A tyrosine on a helix near the C terminus stands out from the largely hydrophobic site on this target, subunit F of a V/A-type H+-transporting ATPase from Clostridia. The binder is a 78-residue minibinder with two helices joined by a loop. All structures and binding effects described here are predicted by computation, and none is measured.

Target: MKIYCISDNIDTNVGLRLVGINGKVIHSREEVIAEINRVKDDPEIGILLITRKLAELVPELVDELKLSAGLPLILEIPDRHVDPDQDQEYITNYVQESIGIKL

Starting binder: MSKEEKERKKKRLLRRERRRKALQEIRKSLEDVIEKFEKIMKKEGFSKDKIDYNKYIFGYIYKQLMEQIEFQEKLLNQ

The predicted pose of the binder on its target:
């Protein structure tokens, strides 16, 4: 089972690739639609990661995937510059409490 | 219950079990990434700022995954 990433920026793509999460850097609504459809047809992909900026280009497809009973699960990557410091602390505490990993 | 209804119910149950197993595999894959990414990024010479950014990204992705798994499991149990 694989994780695939669609990103609007190179930094996200490079970081994820280091840990074995392949992906593509794209920028247009048409590219996002094409990649989502390709991912939906790949039975080895269980998680689709998408940056929030790209998700905003295709809100109808994101909503459809979130409500779908099938795979892939679509998960959004947050924009660091829009999130407050309290959100970061909440998220790291959530992971610590769930699986015991201090972030 | 008719023969066709029994077969439809059996197919639905099989698909639900495959999804439950796939969700468990996905969870384990993401947890493995979370445990390892910081060491790998430090070894590759990434700055503290980029490492901290990825901590937040993976934490947020993990939270979303748990929420999606809980949602899907509620649907399977109803």
């Amino acid at each position: 089972m694989k994780i695939y990433c669609i990103s609007d920026n190179i930094d996200t793509n490079v970081g994820l690739r280091l840990v074995g999460i392949n992906g593509k850097v794209i920028h247009s609504r048409e590219e996002v639609i094409a990649e989502i459809n390709r991912v939906k047809d790949d039975p080895e992909i269980g998680i689709l990661l998408i940056t929030r900026k790209l998700a905003e280009l295709v809100p109808e497809l994101v909503d459809e995937l979130k409500l779908s009973a099938g795979l892939p699960l679509i998960l959004e990557i947050p924009d660091r510059h829009v999130d407050p410091d309290q959100d970061q602390e909440y998220i790291t505490n959530y992971v610590q409490e769930s699986i015991g990993i201090k972030l | 219950m008719s023969k066709e209804e029994k077969e439809r119910k059996k197919k639905r149950l099989l698909r639900r079990e495959r999804r439950r197993k796939a969700l468990q595999e996905i969870r384990k894959s993401l947890e493995d990434v979370i445990e390892k990414f910081e060491k790998i990024m430090k070894k590759e010479g990434f700055s503290k700022d980029k490492i901290d950014y990825n901590k937040y990204i993976f934490g947020y992705i993990y939270k979303q995954l748990m929420e999606q798994i809980e949602f899907q499991e509620k649907l399977l149990n109803q």

That tyrosine is target Tyr94, and binder helix 2 meets it with Tyr62, Lys63 and Met66. The same helix reaches target Leu16, Leu49, Leu75 and Pro78 and forms hydrogen bonds to Thr12 and Arg52. Helix 1 runs past target Ala69, Met1 and Val19 and touches the tail that ends in Leu103. Each step alters the best design so far and is compared with it.

Step 1 makes the substitution Q68E in helix 2, and the design ranks better. Binder Gln68 only grazes target Leu73, Ile74 and Leu75, whereas the glutamate settles against Leu73. Farther along the helix, binder Tyr56 gains a hydrogen bond to target Asp87. A negative charge has no obvious advantage beside a leucine, so the local contact explains little of the gain. Q68E is carried forward.

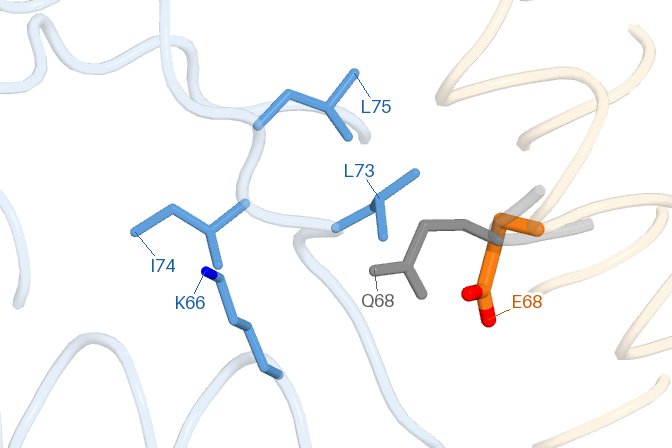
Q68E beside target Lys66, Leu73, Ile74 and Leu75, with the old side chain gray, the new one orange and target residues blue. These views use one predicted model apiece and draw its polar contacts as dashes; the description keeps to bonds found in a majority of the models.

Step 2 combines F58I and E68W, both in helix 2, and ranks far worse. Binder Phe58 had rested on target Leu16 and Val19, and Glu68 on Leu73, but the variant cannot be placed reliably on the target. Isoleucine may cover the hydrophobic patch less well than the ring, or tryptophan may be too bulky for its position. The two effects cannot be separated, and both substitutions are dropped.

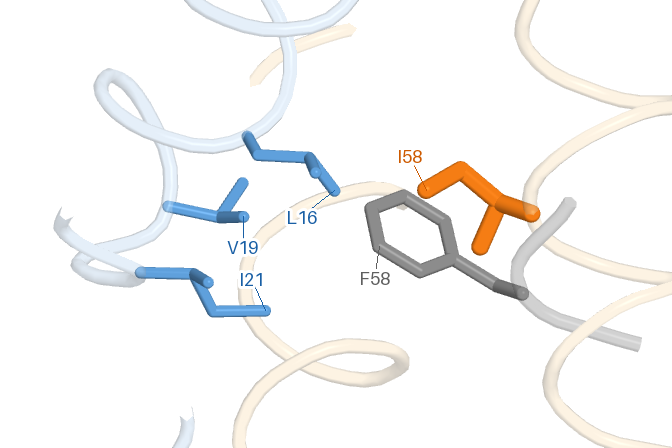
F58I near target Leu16, Val19 and Ile21, with the variant laid onto the earlier design's pose.

With A22E and E31K in helix 1, step 3 scores far above the best design so far. Both positions keep their target partners, Met1 and Leu71 for residue 22 and Ile99 for residue 31. Elsewhere, binder Arg19 and Ser29 pick up hydrogen bonds to the backbone of target Ala69 and Met1, respectively, while binder Lys50 loses its salt bridge to target Asp11. The new charges may help seat helix 1, though neither substitution can take the credit alone. Both are kept.

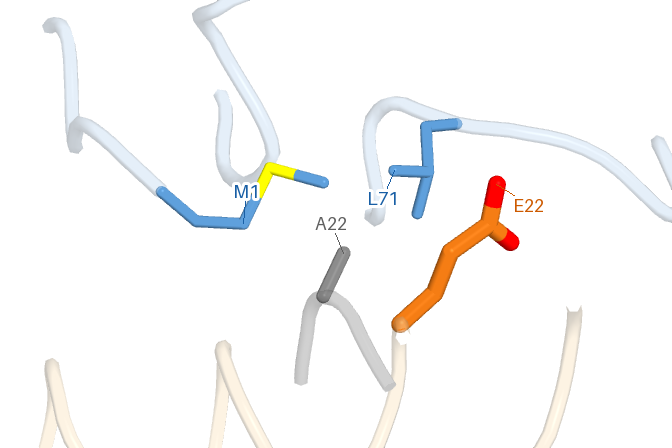
A22E next to target Met1 and Leu71.

Step 4 introduces E35A in helix 1 and L65A in helix 2, and the ranking hardly moves. Binder Glu35 had leaned on target Ile101, and Leu65 on Ile47 and Leu75, all of which the alanines scarcely reach. Either these contacts contribute little or new ones, such as binder Ile26 against target Leu71, make up for them. The pair is not adopted.

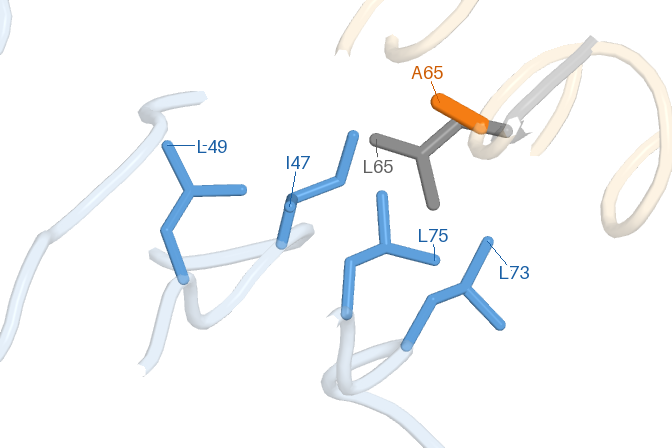
L65A among target Ile47, Leu49, Leu73 and Leu75.

In step 5, I26A and F71K together rank better. In helix 1, binder Ile26 had touched target Met1, Ile47 and Leu73, and alanine retains only Met1. Binder Ile69 now lies against target Leu73, so the smaller residue may let the helices settle differently. Position 71, in helix 2, has no lasting target contact in either form, but lysine there could suit an exposed surface better than phenylalanine. Which substitution matters is unresolved, and both are carried forward.

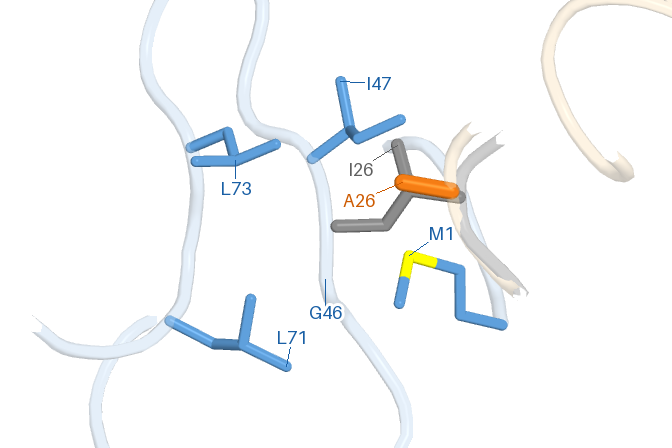
I26A with target Met1, Gly46, Ile47, Leu71 and Leu73.

Step 6 tries G59Q in helix 2 and scores below the best design so far. The glycine had only brushed target Ile91, Val95 and Leu103. Glutamine hydrogen-bonds to target Gln88 and Thr92 and presses against Val95 and Leu103. Meanwhile, binder Ile34 loses target Ile101, and binder Phe37 and Met41 lose Leu103. The added side chain seems to pry the target's tail away from helix 1, at a cost the hydrogen bonds do not repay. Gly59 stays.

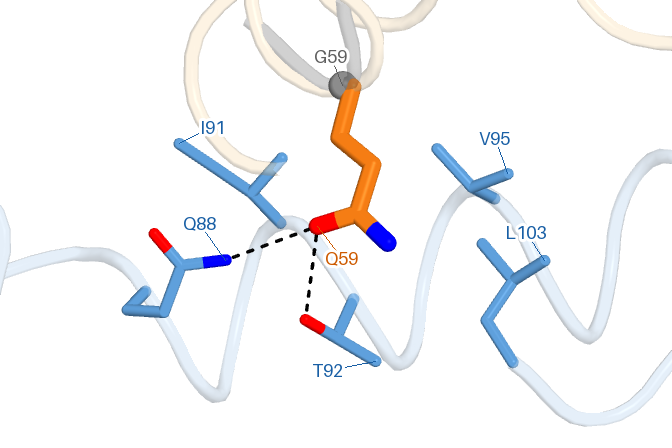
G59Q amid target Gln88, Ile91, Thr92, Val95 and Leu103.

Y56F, the helix 2 substitution of step 7, ranks about the same. Phenylalanine keeps the ring's contacts with target Pro78, Gln88 and Ile91 and gives up only Pro84. The ring therefore appears to do the useful work, with little help from the hydroxyl. The binder keeps Tyr56.

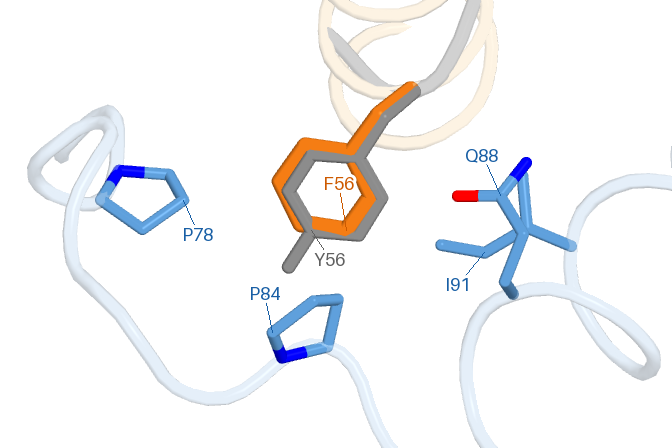
Y56F beside target Pro78, Pro84, Gln88 and Ile91.

Step 8 shortens a helix 2 side chain with Q64N and scores roughly level with the best design so far. Both amides lie against target Leu75, so the loss of one methylene leaves the contact much as it was. Gln64 is retained.

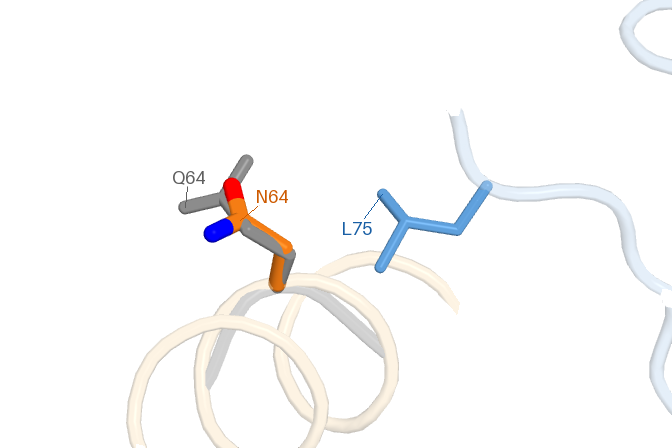
Q64N next to target Leu75.

Step 9 pairs R15K in helix 1 with G59Q, and the result ranks worse. Neither arginine nor lysine at binder position 15 stays in contact with the target. Gln59 again fills the space left by glycine and hydrogen-bonds to target Thr92, while binder Ile34 and Phe37 lose contacts with the target's tail. The resemblance to step 6 points to crowding at position 59. Neither substitution is kept.

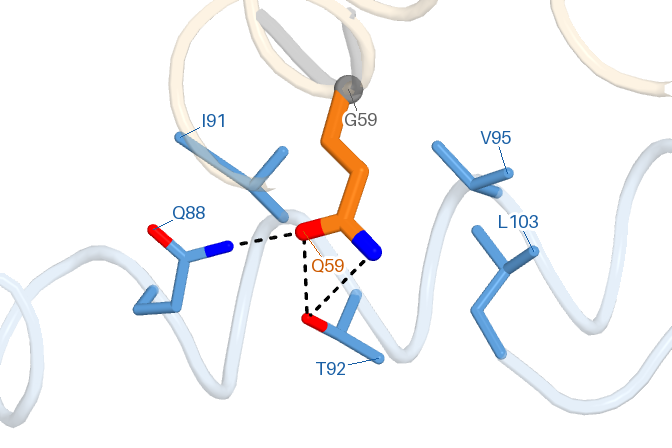
G59Q with target Gln88, Ile91, Thr92, Val95 and Leu103 around it.

I40N in helix 1 and Y53F in helix 2 put step 10 far below the best design so far. Binder residue 40 trades a hydrophobic contact with target Leu18 for a hydrogen bond to its backbone. Binder Phe53 still lies along target Arg80, but it lacks the hydroxyl that bonded to Thr12. Either loss could be responsible, and contacts with target Leu103 thin out too, so the tolerance seen for Y56F cannot be assumed here. Both substitutions are discarded.

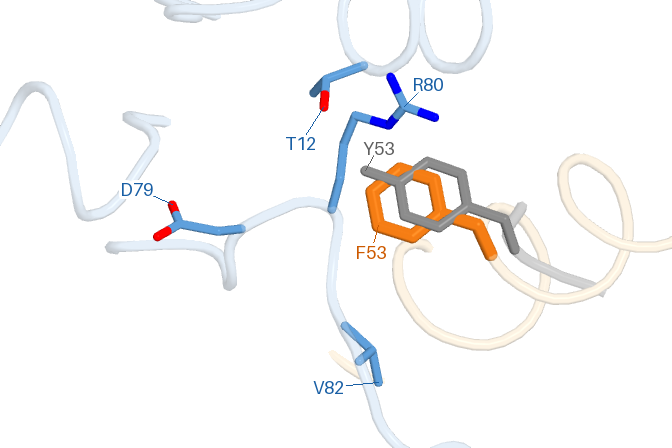
Y53F near target Thr12, Asp79, Arg80 and Val82.

Step 11 makes R19D in helix 1 and I69L in helix 2, and it ranks far worse. Binder Arg19 had donated a hydrogen bond to the backbone of target Gly70. Aspartate cannot do this and sits against target Leu71 instead. Binder Leu69 fails to keep the isoleucine's contact with target Leu73, and the bond from binder Ser29 to target Met1 also disappears. Either substitution may unsettle this end of the interface, and neither is carried forward.

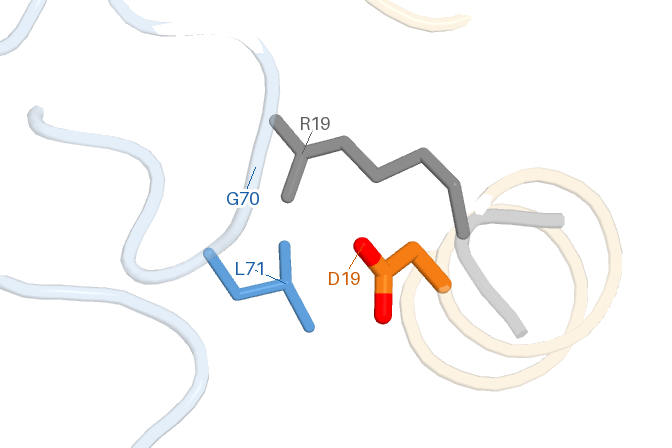
R19D by target Gly70 and Leu71, with the old binder laid onto the new pose.

Step 12 places F46Y in the binder's connecting loop, with no real change in rank. Either ring rests on target Leu18, and the added hydroxyl finds no partner on the target, which probably explains the indifference. Phe46 remains.

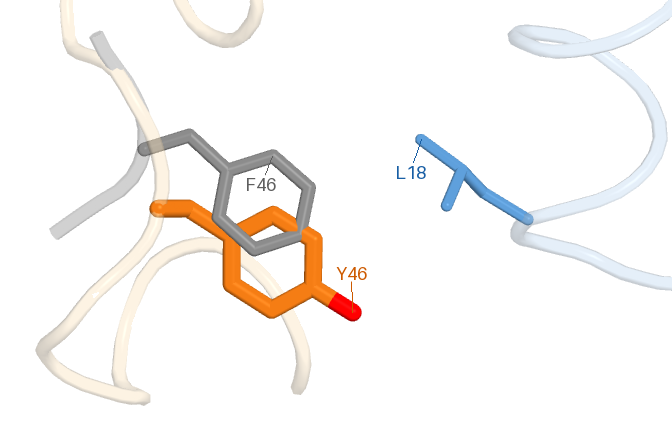
F46Y beside target Leu18.

With K36F in helix 1, step 13 scores far below the best design so far. Phenylalanine touches target Val19 just as lysine did, but binder Ile40 moves from target Leu18 to Val19, and binder Ile34 and Met41 lose target Leu103. A ring might look well matched to valine, yet its rigid bulk apparently disturbs neighbors that the flexible lysine accommodates. Lys36 is kept.

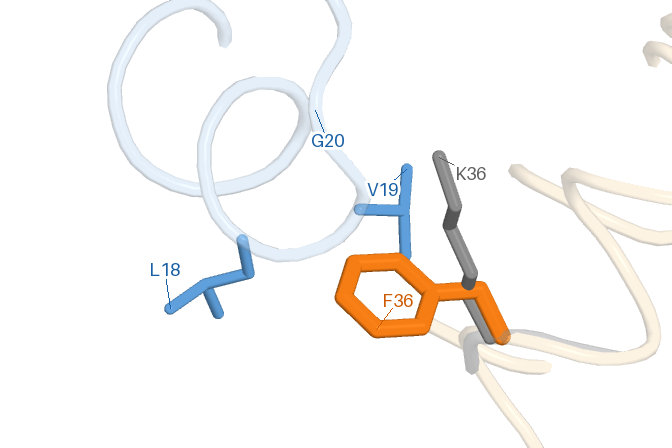
K36F alongside target Leu18, Val19 and Gly20.

Step 14, K31L in helix 1, ranks worse. The lysine had stretched along target Ile99, which leucine only skims. Binder Leu30, Ile40 and Met41 also lose contacts, although others appear earlier in the helix. Since both glutamate and lysine reach Ile99 from here, the position may favor a flexible chain with a charged tip over a branched hydrophobic one. The substitution is set aside.

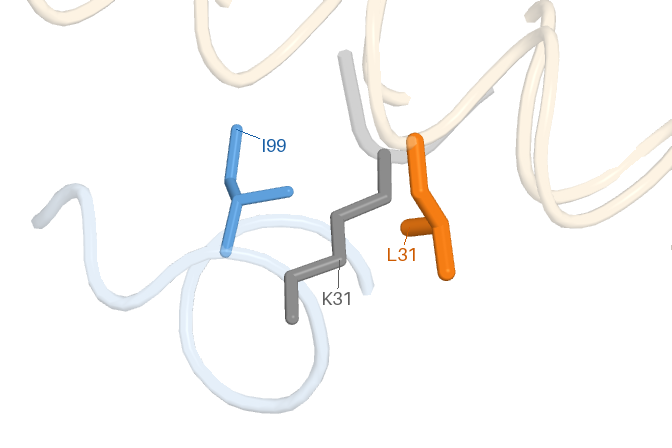
K31L next to target Ile99.

In step 15, the helix 2 substitution Y62D ranks far worse. Binder Tyr62 had nestled among target Tyr94, Val95, Ser98 and Ile99 while hydrogen-bonding to Ser98. With aspartate, no dependable arrangement of the complex emerges. A short, charged side chain probably cannot cover this mostly nonpolar face, and removing it from water is costly. Tyr62 stays.

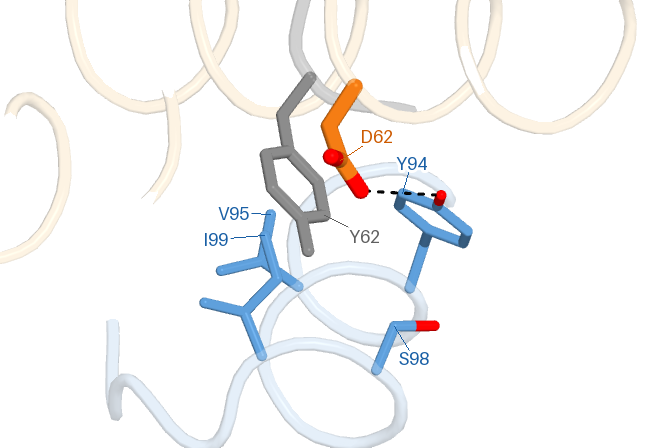
Y62D with target Tyr94, Val95, Ser98 and Ile99.

Step 16 joins E5K to Y56F and comes out about even with the best design so far. Binder position 5, early in helix 1, makes no sustained target contact with either charge. Phe56 behaves as in step 7, holding target Pro78, Gln88 and Ile91 while releasing Pro84, which again suggests a dispensable hydroxyl. Neither substitution is adopted.

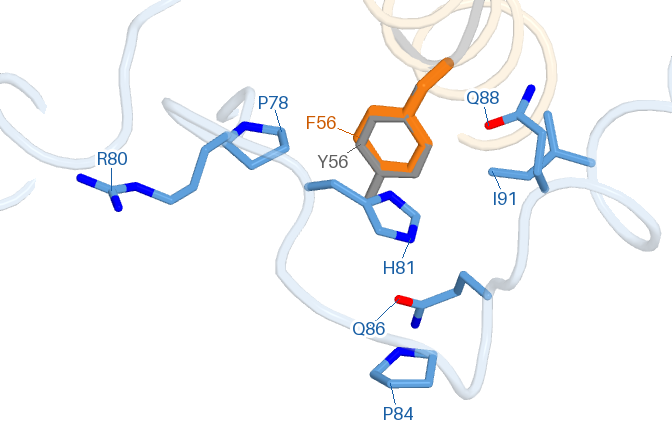
Y56F among target residues including Pro78, Pro84, Gln88 and Ile91.

Step 17 tests Y62E, which scores far below the best design so far. Glutamate keeps none of the tyrosine's contacts along the target helix from Tyr94 to Ile99. The whole binder shifts, and its Lys31 and Ile34 come away from target Ile99. Both acids thus fare poorly here, though the loss of the ring cannot be told apart from the arrival of a charge. The tyrosine is retained.

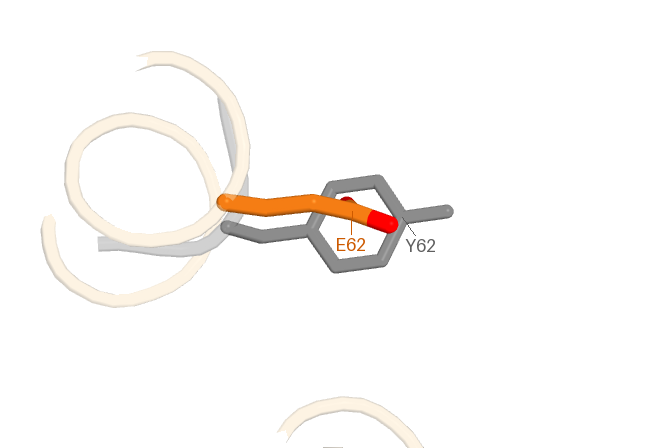
Y62E, with the old binder laid onto the new pose.

R19L and S29A, both in helix 1, leave step 18 ranking far worse. Binder Leu19 meets target Leu71 but cannot replace the arginine's hydrogen bond to the Gly70 backbone. Binder Ala29 likewise lacks the hydroxyl that bonded to the backbone of target Met1. The same bonds vanish in step 11, which suggests that they help position helix 1, although neither is tested alone. Both substitutions are dropped.

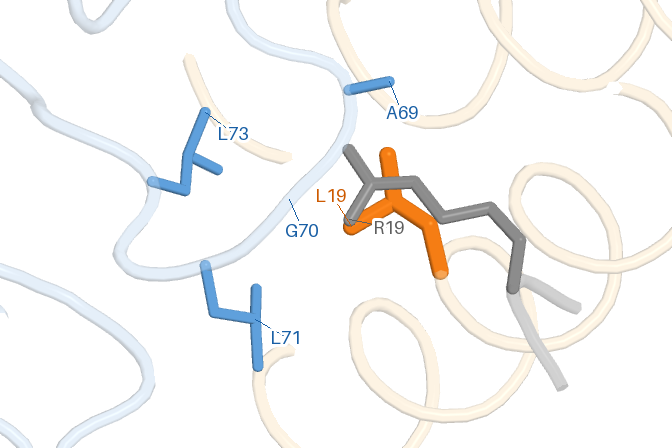
R19L near target Ala69, Gly70, Leu71 and Leu73.

Step 19 puts Y60K into helix 2, and the design ranks far worse. Binder Tyr60 had hydrogen-bonded to target Arg52 and spread its ring across Leu75, Pro78 and Ile91. The lysine variant has no trustworthy position on the target. It probably suffers both from losing the ring and from bringing a positive charge near target Arg52. Tyr60 is kept.

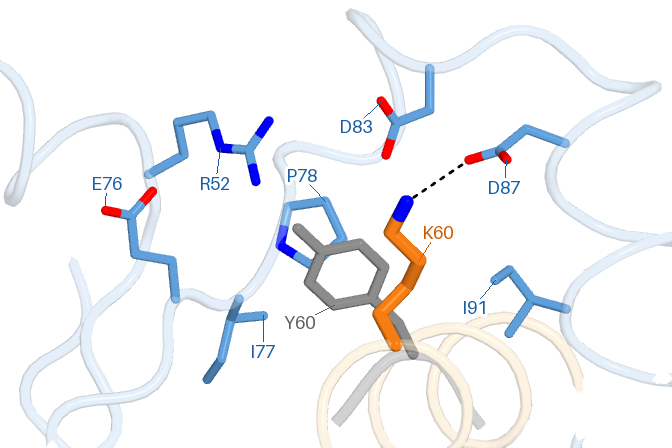
Y60K among target residues including Arg52, Glu76, Pro78 and Ile91.

The best design overall is the one from step 5. It carries A22E, I26A, E31K, Q68E and F71K, ranks far better than the start, and has a confidently predicted interface.

Final binder: MSKEEKERKKKRLLRRERRRKELQEARKSLKDVIEKFEKIMKKEGFSKDKIDYNKYIFGYIYKQLMEEIEKQEKLLNQ

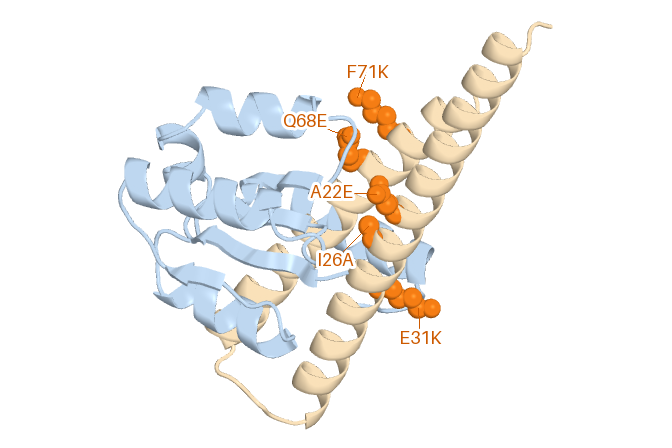
The final complex, with the target pale blue, the binder pale orange and the side chains that differ from the start as orange spheres.

The predictions favor a binder that presents aromatic rings along helix 2. The clearest cases are binder Tyr62, against the target helix bearing Tyr94, and binder Tyr60, between target Arg52 and Pro78. Each combines nonpolar contact with a hydrogen bond. Binder position 56 accepts tyrosine or phenylalanine, as does position 46 in the loop, and position 64 accepts either amide. Binder Phe58, Tyr53 and Ile40 also look worth preserving, though that evidence comes from paired substitutions.

On helix 1, the predictions favor side chains that can hydrogen-bond to the target backbone at positions 19 and 29, and flexible lysines at 31 and 36. Glutamate is favored at binder position 68, as are Glu22 together with Lys31 and Ala26 together with Lys71. They disfavor replacing Tyr60 with lysine or Tyr62 with an acid, putting bulky hydrophobic residues at 31 or 36, and enlarging Gly59 to glutamine. The milder-looking changes at 31, 36 and 59 all cost helix 1 some contact with target Leu103, so a binder is expected to do best when it leaves the target's tail lying against its own Ile34, Phe37 and Met41.